# Lecture Notes: Designing a Minibinder Against an EthD Domain-Containing Protein

The target is an EthD domain-containing protein from Pleosporales.

Target sequence: MSTLSKITFTSTVLYKRTPDLKFDLDYYLAHHIPLCLRLWKPRGVLDCRVVEAAPDQEYAYICTMMWGDESEFKTAFAQEDEIKEIMGDVGNYTNGKPITVAGRVVTG

Starting design, a 92-residue minibinder: MLSKEEAKRIARRLLRFFRRLYRYLKRQQREEGSYDSLMRIALVKAAIRDLEEALKNGVSLESIIKAVNDFLKAARNFSDAFEELFRSFARQ

This is the structural model for those sequences.
């Protein structure tokens, strides 16, 4: 991509901080995120940021995928085998349920 | 030990269930227009395809169990609302 690449859509996954939350961050970073990127980079994911939130915050872990556009996100989230694989992997790192928030970038 | 005919009957009952759930989710997507439904629909379609392939390629109990377990393994990681919907359909 030329110097004109830009992000127009994001999907953010949140894991709520509960007293019983278990979250294997090492597995998440070493296996789950690479799985997502392997499947989604060809479909237009441009960047990924994982946040380990401060201890007093309502959400413990936050992952934002940055997409070239909304249509790429919609296409990726509709892929039967990929969604089965990605969502099937969640139990390997957490007992939490990911919450997805997605939307158009409205700055710049 | 289930016979091939019993396995076929189980697979067809599961297909009817997942096809009803698929139609319900598609209707909700059209009415609500939300991103929440994308992955739910994809997962249900995968279950349907896996069961259809099992029937087409010589059904075995192992292939049916795998299709259902793959679905359940992923589905339990969705919201509580989706799990309740799934259970509601299963009670029908």
């Amino acid at each position: 991509m030329s110097t004109l690449s830009k992000i127009t859509f994001t999907s953010t996954v949140l894991y709520k901080r509960t007293p019983d939350l278990k979250f294997d961050l090492d597995y998440y970073l070493a296996h789950h995120i690479p799985l997502c990127l392997r499947l989604w980079k060809p479909r237009g994911v441009l960047d990924c940021r994982v946040v380990e939130a401060a201890p007093d915050q309502e959400y413990a872990y936050i992952c934002t995928m940055m997409w070239g556009d909304e249509s790429e996100f919609k296409t990726a989230f509709a892929q039967e085998d990929e969604i089965k694989e990605i969502m099937g992997d969640v139990g390997n790192y957490t007992n939490g349920k990911p919450i997805t928030v997605a939307g158009r970038v409205v700055t710049g | 030990m289930l016979s091939k005919e019993e396995a076929k009957r189980i697979a067809r009952r599961l297909l009817r269930f997942f096809r009803r759930l698929y139609r319900y989710l598609k209707r909700q997507q059209r009415e609500e227009g939300s991103y929440d439904s994308l992955m739910r629909i994809a997962l249900v379609k995968a279950a349907i395809r896996d069961l259809e392939e099992a029937l087409k390629n010589g059904v075995s109990l192992e292939s049916i169990i795998k299709a259902v377990n793959d679905f359940l393994k992923a589905a339990r990681n969705f919201s509580d609302a989706f799990e309740e919907l799934f259970r509601s359909f299963a009670r029908q």

Every structure, contact and outcome below was computed by a structural model; the effects are likely, but none has been checked by experiment.

## Round 1: R49Y

This change replaced Arg49, on the binder's helix 2, with tyrosine, and the result was a large predicted loss against the starting design. The arginine had formed salt bridges with the target's Glu80 and Asp81, while sitting close to the like-charged Lys84. With Tyr49 the model gave no reliable placement, so new contacts cannot be read. A likely reason is charge: tyrosine is neutral and cannot replace a salt bridge to two acidic residues. Arg49 stayed.

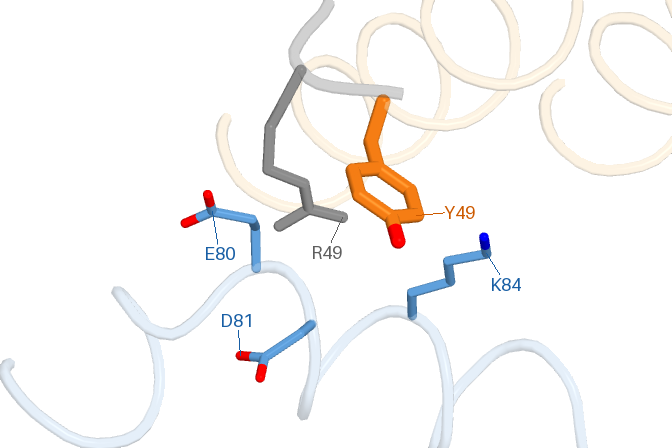
Close-up of R49Y, with the old side chain in gray, the new one in orange and the target's Glu80, Asp81 and Lys84 in blue. These views use one predicted model apiece and draw its polar contacts as dashes; the text counts only contacts that most of the models share.

## Round 2: F78H

Here Phe78, on the binder's helix 3, became histidine. The modelled interface improved plainly, and the design with His78 became the current lead. Both side chains rested against the target's Met87, so the direct contact was kept. Elsewhere the changes were mixed. The binder's Ala46 gained a contact with the target's Lys84, but binder Glu83 lost its salt bridge to target Lys97, and binder Lys66 came near the like-charged Lys84. Histidine is more polar than phenylalanine and still aromatic, which may suit this spot, but the contacts alone do not explain the gain.

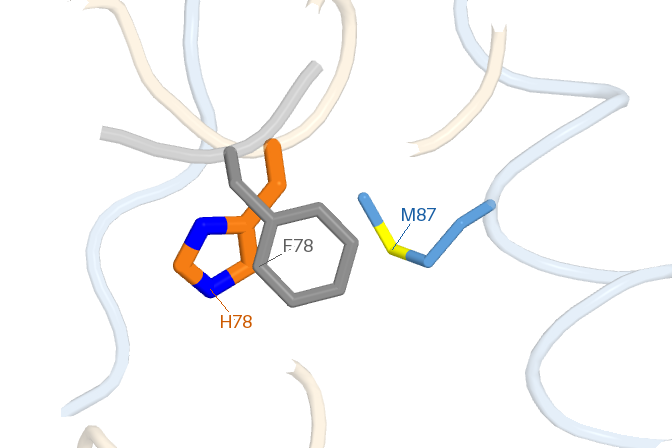
Close-up of F78H beside the target's Met87.

## Round 3: M39I

Met39, on the binder's helix 2, was changed to isoleucine. The new design scored above the current lead by a clear margin and took its place, now carrying M39I and F78H. Methionine had touched three target residues: Phe77, Ile83 and Met87. Isoleucine kept Phe77 and Met87 but lost Ile83. The swap was one greasy side chain for another, so the character of the contact survived. Why fewer contacts should come with a better prediction is not something the contact pattern reveals.

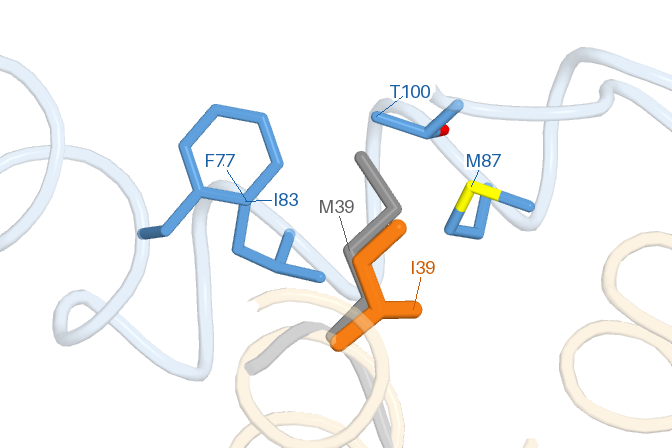
Close-up of M39I, drawn with the target's Phe77, Ile83, Met87 and Thr100.

## Round 4: K45E + R76H + N77R

Three changes were made together, one on the binder's helix 2 and two on helix 3. The combination was predicted to weaken binding severely, and the current lead stood. Before the changes, Lys45 had a salt bridge to the target's Glu80, Arg76 made a hydrogen bond to target Lys97 through its own backbone, and the side chain of Asn77 hydrogen-bonded to the backbone of target Met87 while touching Val90. None of the new side chains was placed with confidence. K45E sets a negative charge where the target is already negative, a probable handicap, but this round cannot divide the blame among the three.

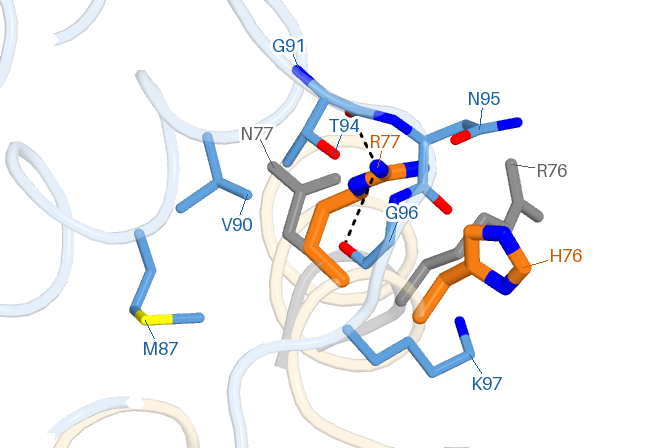
Close-up of N77R and R76H, with the target's Met87, Val90, Gly91, Thr94, Asn95, Gly96 and Lys97.

## Round 5: R49M

Position 49 on the binder's helix 2 was tried again, this time with methionine, and the computed result fell far below the current lead. Arg49 had been in contact with the target's Glu80 and held salt bridges to both Glu80 and Asp81. Met49 kept only a faint touch on Glu80. Nearby, binder Leu38 lost its contact with target Phe73, and binder Asp70 no longer packed against target Lys84. Methionine is long but uncharged, so the likeliest reading is that length without a positive charge is not enough here. The arginine was retained.

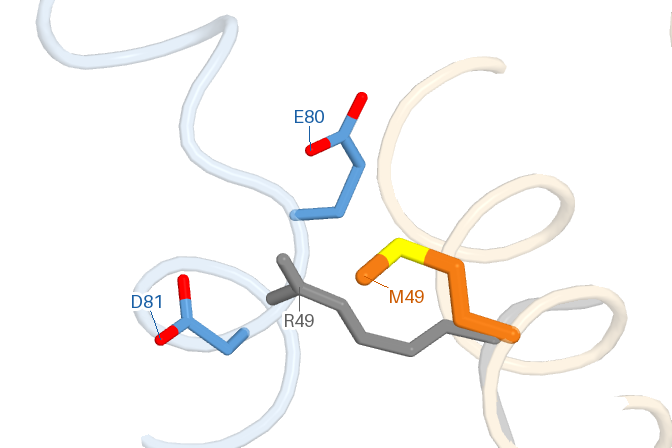
Close-up of R49M near the target's Glu80 and Asp81.

## Round 6: A42L + A46E + D50G

All three changes fell on the binder's helix 2, and together they brought a large predicted loss, leaving the current lead in place. Ala42 had been packed against the target's Glu80 and Ile83, Ala46 against Glu80 and Lys84, and Asp50 had paired with Lys84 in a salt bridge. The model offered no trustworthy position for any of the replacements. Glycine has no side chain with which to keep the Asp50 salt bridge, which may have contributed, but the separate effects of the three cannot be told apart.

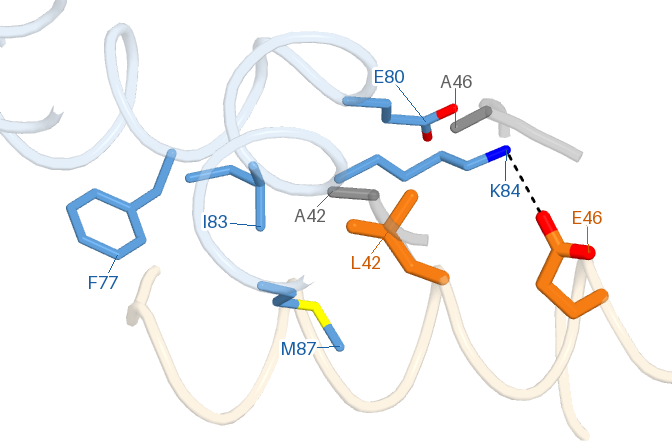
Close-up of A42L and A46E, with the target's Phe77, Glu80, Ile83, Lys84 and Met87.

## Round 7: I65E

Ile65, on the binder's helix 3, was exchanged for glutamate. The prediction hardly moved, and the current lead was kept. Neither the isoleucine nor the glutamate had a lasting contact with the target. That probably explains the indifference: even a switch from greasy to negatively charged matters little to an interface the side chain does not reach.

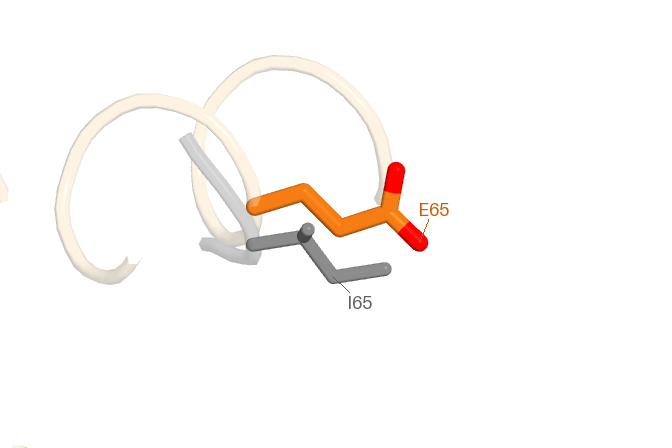
Close-up of I65E, where no target residue is close enough to be drawn.

## Round 8: K45R

This change swapped one positive side chain for another at position 45 on the binder's helix 2. It scored level with the current lead, which therefore remained unchanged, with Lys45. The lysine had packed against the target's Glu80 and formed a salt bridge with it. Arginine did both and added a side-chain hydrogen bond to the backbone of target Ala78. The shared positive charge fits the even result; the extra hydrogen bond brought no visible benefit on its own.

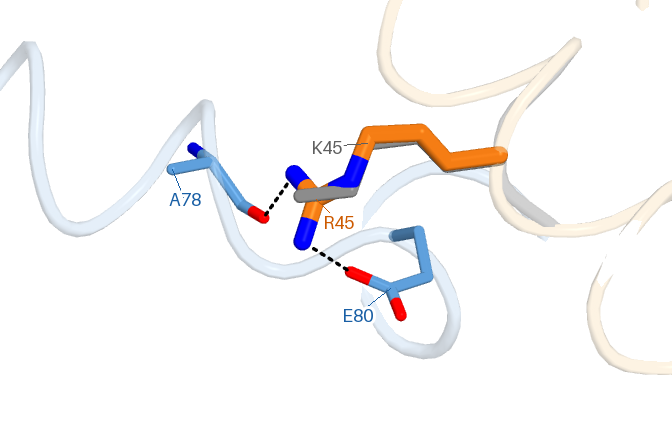
Close-up of K45R with the target's Ala78 and Glu80.

## Round 9: L38R

Leu38, on the binder's helix 2, gave way to arginine, and the modelled interface deteriorated sharply. The current lead held. Leucine had nestled against two aromatic residues of the target, Phe73 and Phe77. Arginine lost both and lay instead against target Lys74, a residue of the same charge. Trading a greasy contact for a pairing of two positive charges is a plausible cause of the drop.

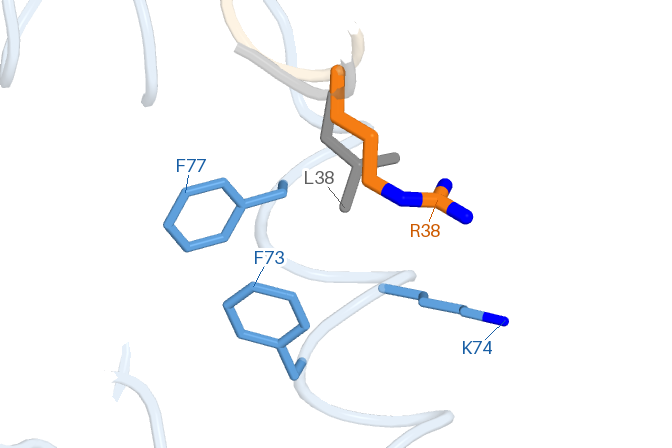
Close-up of L38R with the target's Phe73, Lys74 and Phe77.

## Round 10: A42Y

Ala42, on the binder's helix 2, was replaced by tyrosine. This was predicted to weaken binding by a wide margin, so alanine stayed in the current lead. The small alanine had touched the target's Glu80 and Ile83. Tyrosine kept Glu80, lost Ile83, and picked up Phe77 and Ala78. The cost appeared at its neighbors: binder Tyr35 lost its contact with target Phe9 and its hydrogen bond to target Glu70, and binder Leu38 lost target Phe73. The bulky ring probably disturbed the fit around it, so its own new contacts were no bargain.

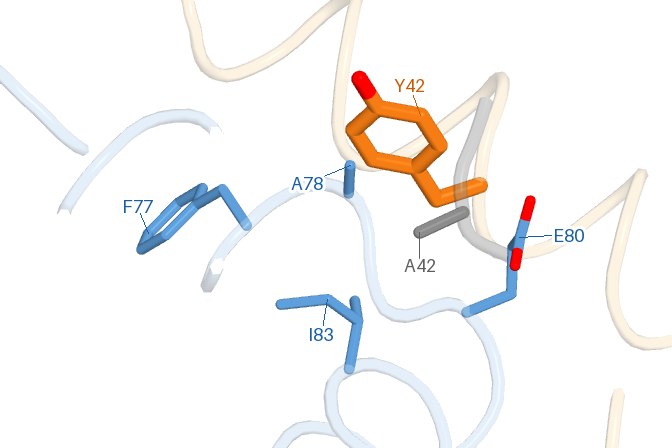
Close-up of A42Y, with the target's Phe77, Ala78, Glu80 and Ile83.

## Round 11: I39V + L43Y + D70R

Two changes on the binder's helix 2 were joined by one on helix 3. The result was a steep predicted loss, and the current lead was not replaced. Ile39 had packed on the target's Phe77 and Met87, Leu43 on Ile83 and Met87, and Asp70 had both packed on Lys84 and formed a salt bridge with it. After the changes, none of the three side chains had a dependable pose. D70R puts a positive charge where the target's lysine had found a negative partner, which may well have hurt, but the round does not isolate it from the other two.

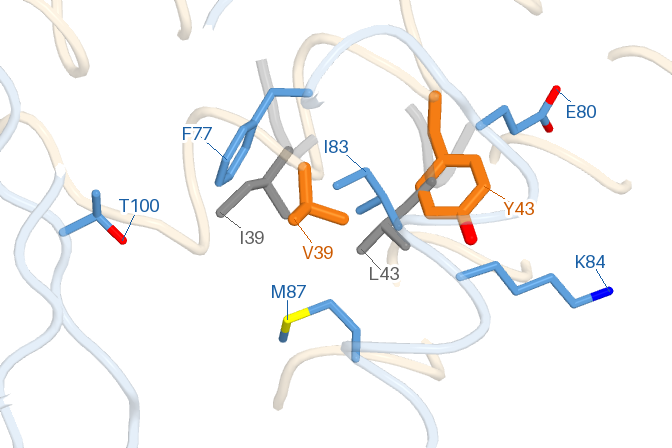
Close-up of L43Y and I39V, with the target's Phe77, Glu80, Ile83, Lys84, Met87 and Thr100.

## Round 12: A42K + H78Y + D80K

These changes were spread over the binder's helices 2, 3 and 4. Taken together they scored far below the current lead, which was carried on as before. Ala42 had sat against the target's Glu80 and Ile83, His78 against Met87, and Asp80 had formed a salt bridge with Lys97. The new contacts could not be read with any confidence. D80K swaps an attraction to Lys97 for a likely repulsion, though how much of the loss belongs to it is unknown.

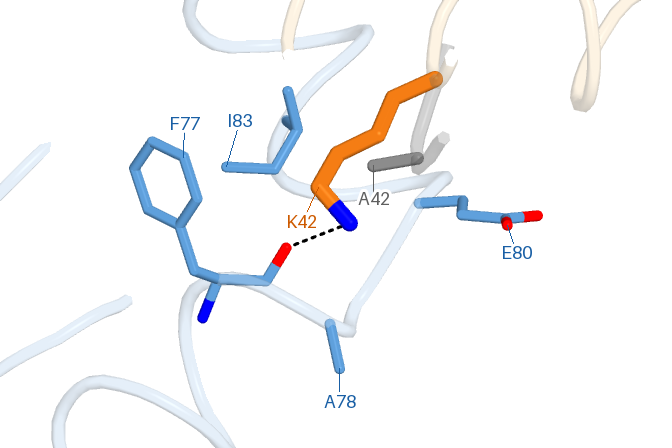
Close-up of A42K with the target's Phe77, Ala78, Glu80 and Ile83.

## Round 13: A46I

Ala46, on the binder's helix 2, became isoleucine, with a large predicted loss as the outcome. The current lead kept its alanine. Both side chains touched the same target residues, Glu80 and Lys84, so the difference lay elsewhere. Binder Leu43 lost its contacts with target Ile83 and Met87, and binder Lys45 no longer packed on target Glu80. The one gain was binder Asp80 packing on target Lys97. The added bulk presumably upset the neighboring contacts.

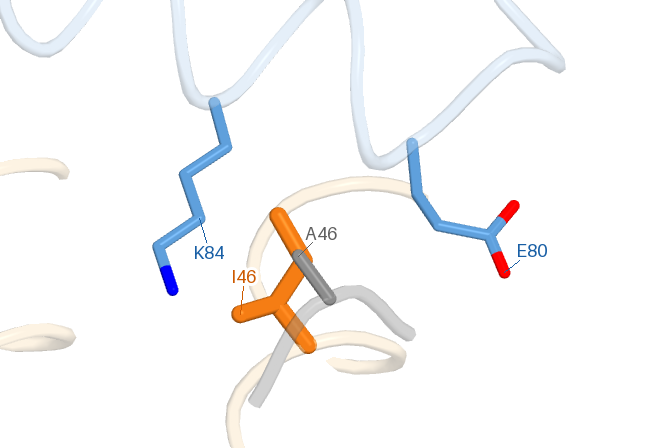
Close-up of A46I with the target's Glu80 and Lys84.

## Round 14: A46V

The same position on helix 2 was next given valine, smaller than isoleucine but still larger than alanine. Again the modelled interface became much worse, and Ala46 remained in the current lead. Valine, too, kept the contacts with the target's Glu80 and Lys84. The only listed loss was binder Lys73 coming away from target Gly88, which seems too little to account for so large a fall. Extra size at this position is the suspect shared with isoleucine, but here the contacts do not show how it did harm.

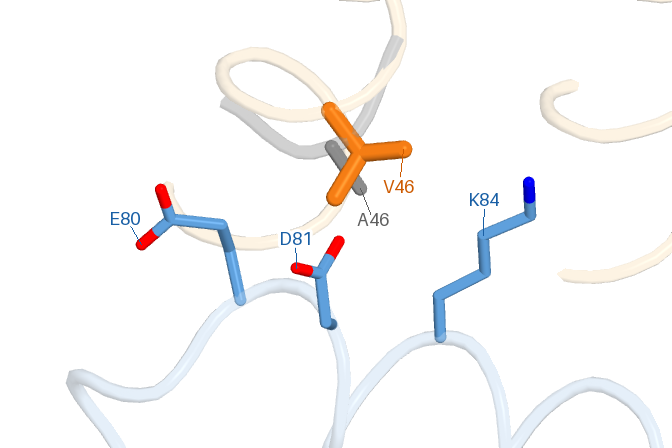
Close-up of A46V with the target's Glu80, Asp81 and Lys84.

## Round 15: A42S + K45R + R49K

Three changes on the binder's helix 2 were made at once, and the set was predicted to strengthen binding by a plain margin. It became the current lead, adding all three to M39I and F78H. Ser42 kept alanine's contacts with the target's Glu80 and Ile83 and gained a side-chain hydrogen bond to the backbone of Phe77. Arg45 kept its salt bridge to Glu80 and hydrogen-bonded to the backbone of Ala78. Lys49 preserved the salt bridges to Glu80 and Asp81. The set respects both size and charge, which may be why it was tolerated. K45R had made no difference alone, so the gain probably needed A42S, R49K or some combination; which one is unresolved.

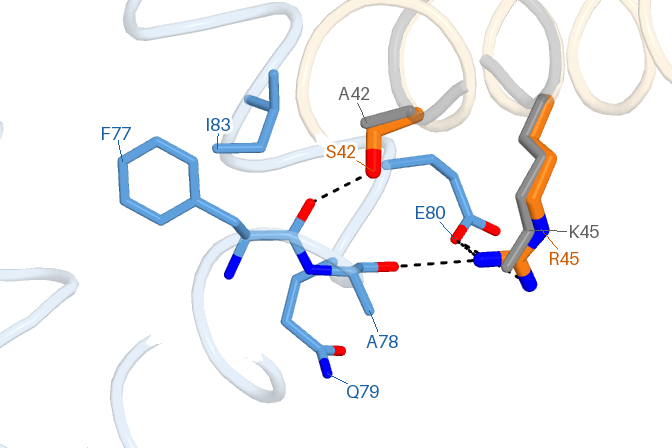
Close-up of A42S and K45R, with the target's Phe77, Ala78, Gln79, Glu80 and Ile83.

## Round 16: R87K

Arg87, on the binder's helix 4, was changed to lysine. The prediction was essentially the same, and the current lead stayed put. Neither side chain held a steady contact with the target, and the positive charge was unchanged, so there was little reason for the interface to respond.

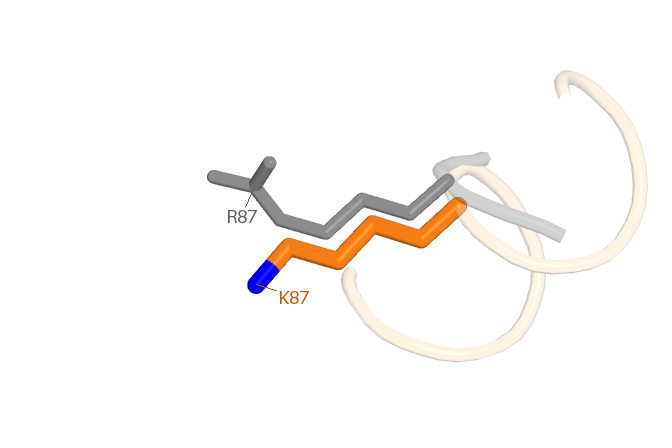
Close-up of R87K, where no target residue is close enough to be drawn.

## Round 17: A74L

Ala74, on the binder's helix 3, was enlarged to leucine. This brought a clear predicted loss, though not one of the largest, and the current lead was kept. Leucine held on to alanine's contact with the target's Met87 and added Lys84. In exchange, binder Leu43 lost target Ile83, binder Ala46 lost target Glu80, and the salt bridge between binder Asp70 and target Lys84 disappeared. The larger side chain probably crowded a spot that suits a small one.

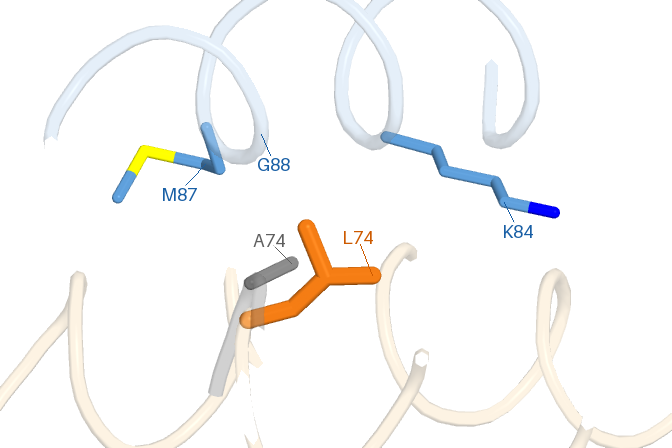
Close-up of A74L with the target's Lys84, Met87 and Gly88.

## The Best Design

The best design overall is the one from Round 15, carrying M39I, A42S, K45R, R49K and F78H. It scored far above the starting design, and its interface was modelled with confidence.

Final design: MLSKEEAKRIARRLLRFFRRLYRYLKRQQREEGSYDSLIRISLVRAAIKDLEEALKNGVSLESIIKAVNDFLKAARNHSDAFEELFRSFARQ

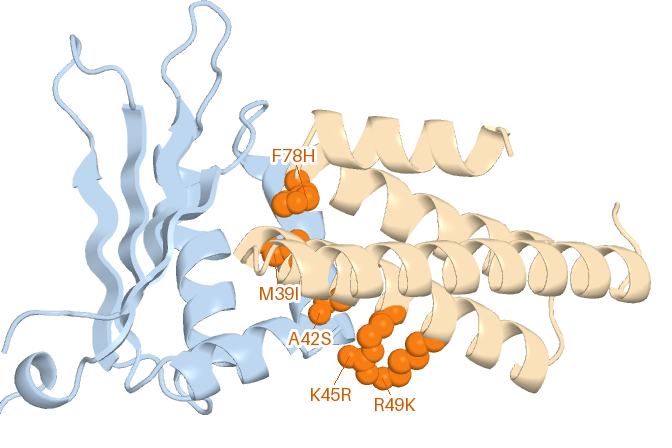
The whole final complex, with the target in pale blue, the binder in pale orange and the side chains that differ from the start shown as orange spheres.

## What This Target Wants from a Binder

The predictions favor a binder whose helix 2 carries most of the interface, with helix 3 in support. Position 49 needs a positive charge facing the target's Glu80 and Asp81: arginine and lysine both appear in leads, while tyrosine and methionine each failed badly in the model. Position 45 accepts lysine or arginine opposite Glu80; glutamate looks unwise, but was tried only in company.

Position 38 favors a greasy side chain against Phe73 and Phe77, and arginine there was costly. Position 39 is also greasy, with isoleucine predicted to be better than methionine.

Small side chains are favored at 42, 46 and 74. Tyrosine at 42, valine or isoleucine at 46 and leucine at 74 all lost ground alone, even where they kept or added contacts. Serine at 42 arrived with the best set, so its own share is uncertain.

At 78, histidine was favored over phenylalanine against Met87. Asp50 and Asp70 pair with Lys84, and Asp80 with Lys97; keeping these negative charges seems prudent, though each was altered only alongside other changes. Positions 65 and 87 lie away from the target and offered no predicted gain.

The broader lesson is to match charge, keep the greasy patch greasy, and leave tight spots small. A new contact is worth little if its neighbors lose theirs.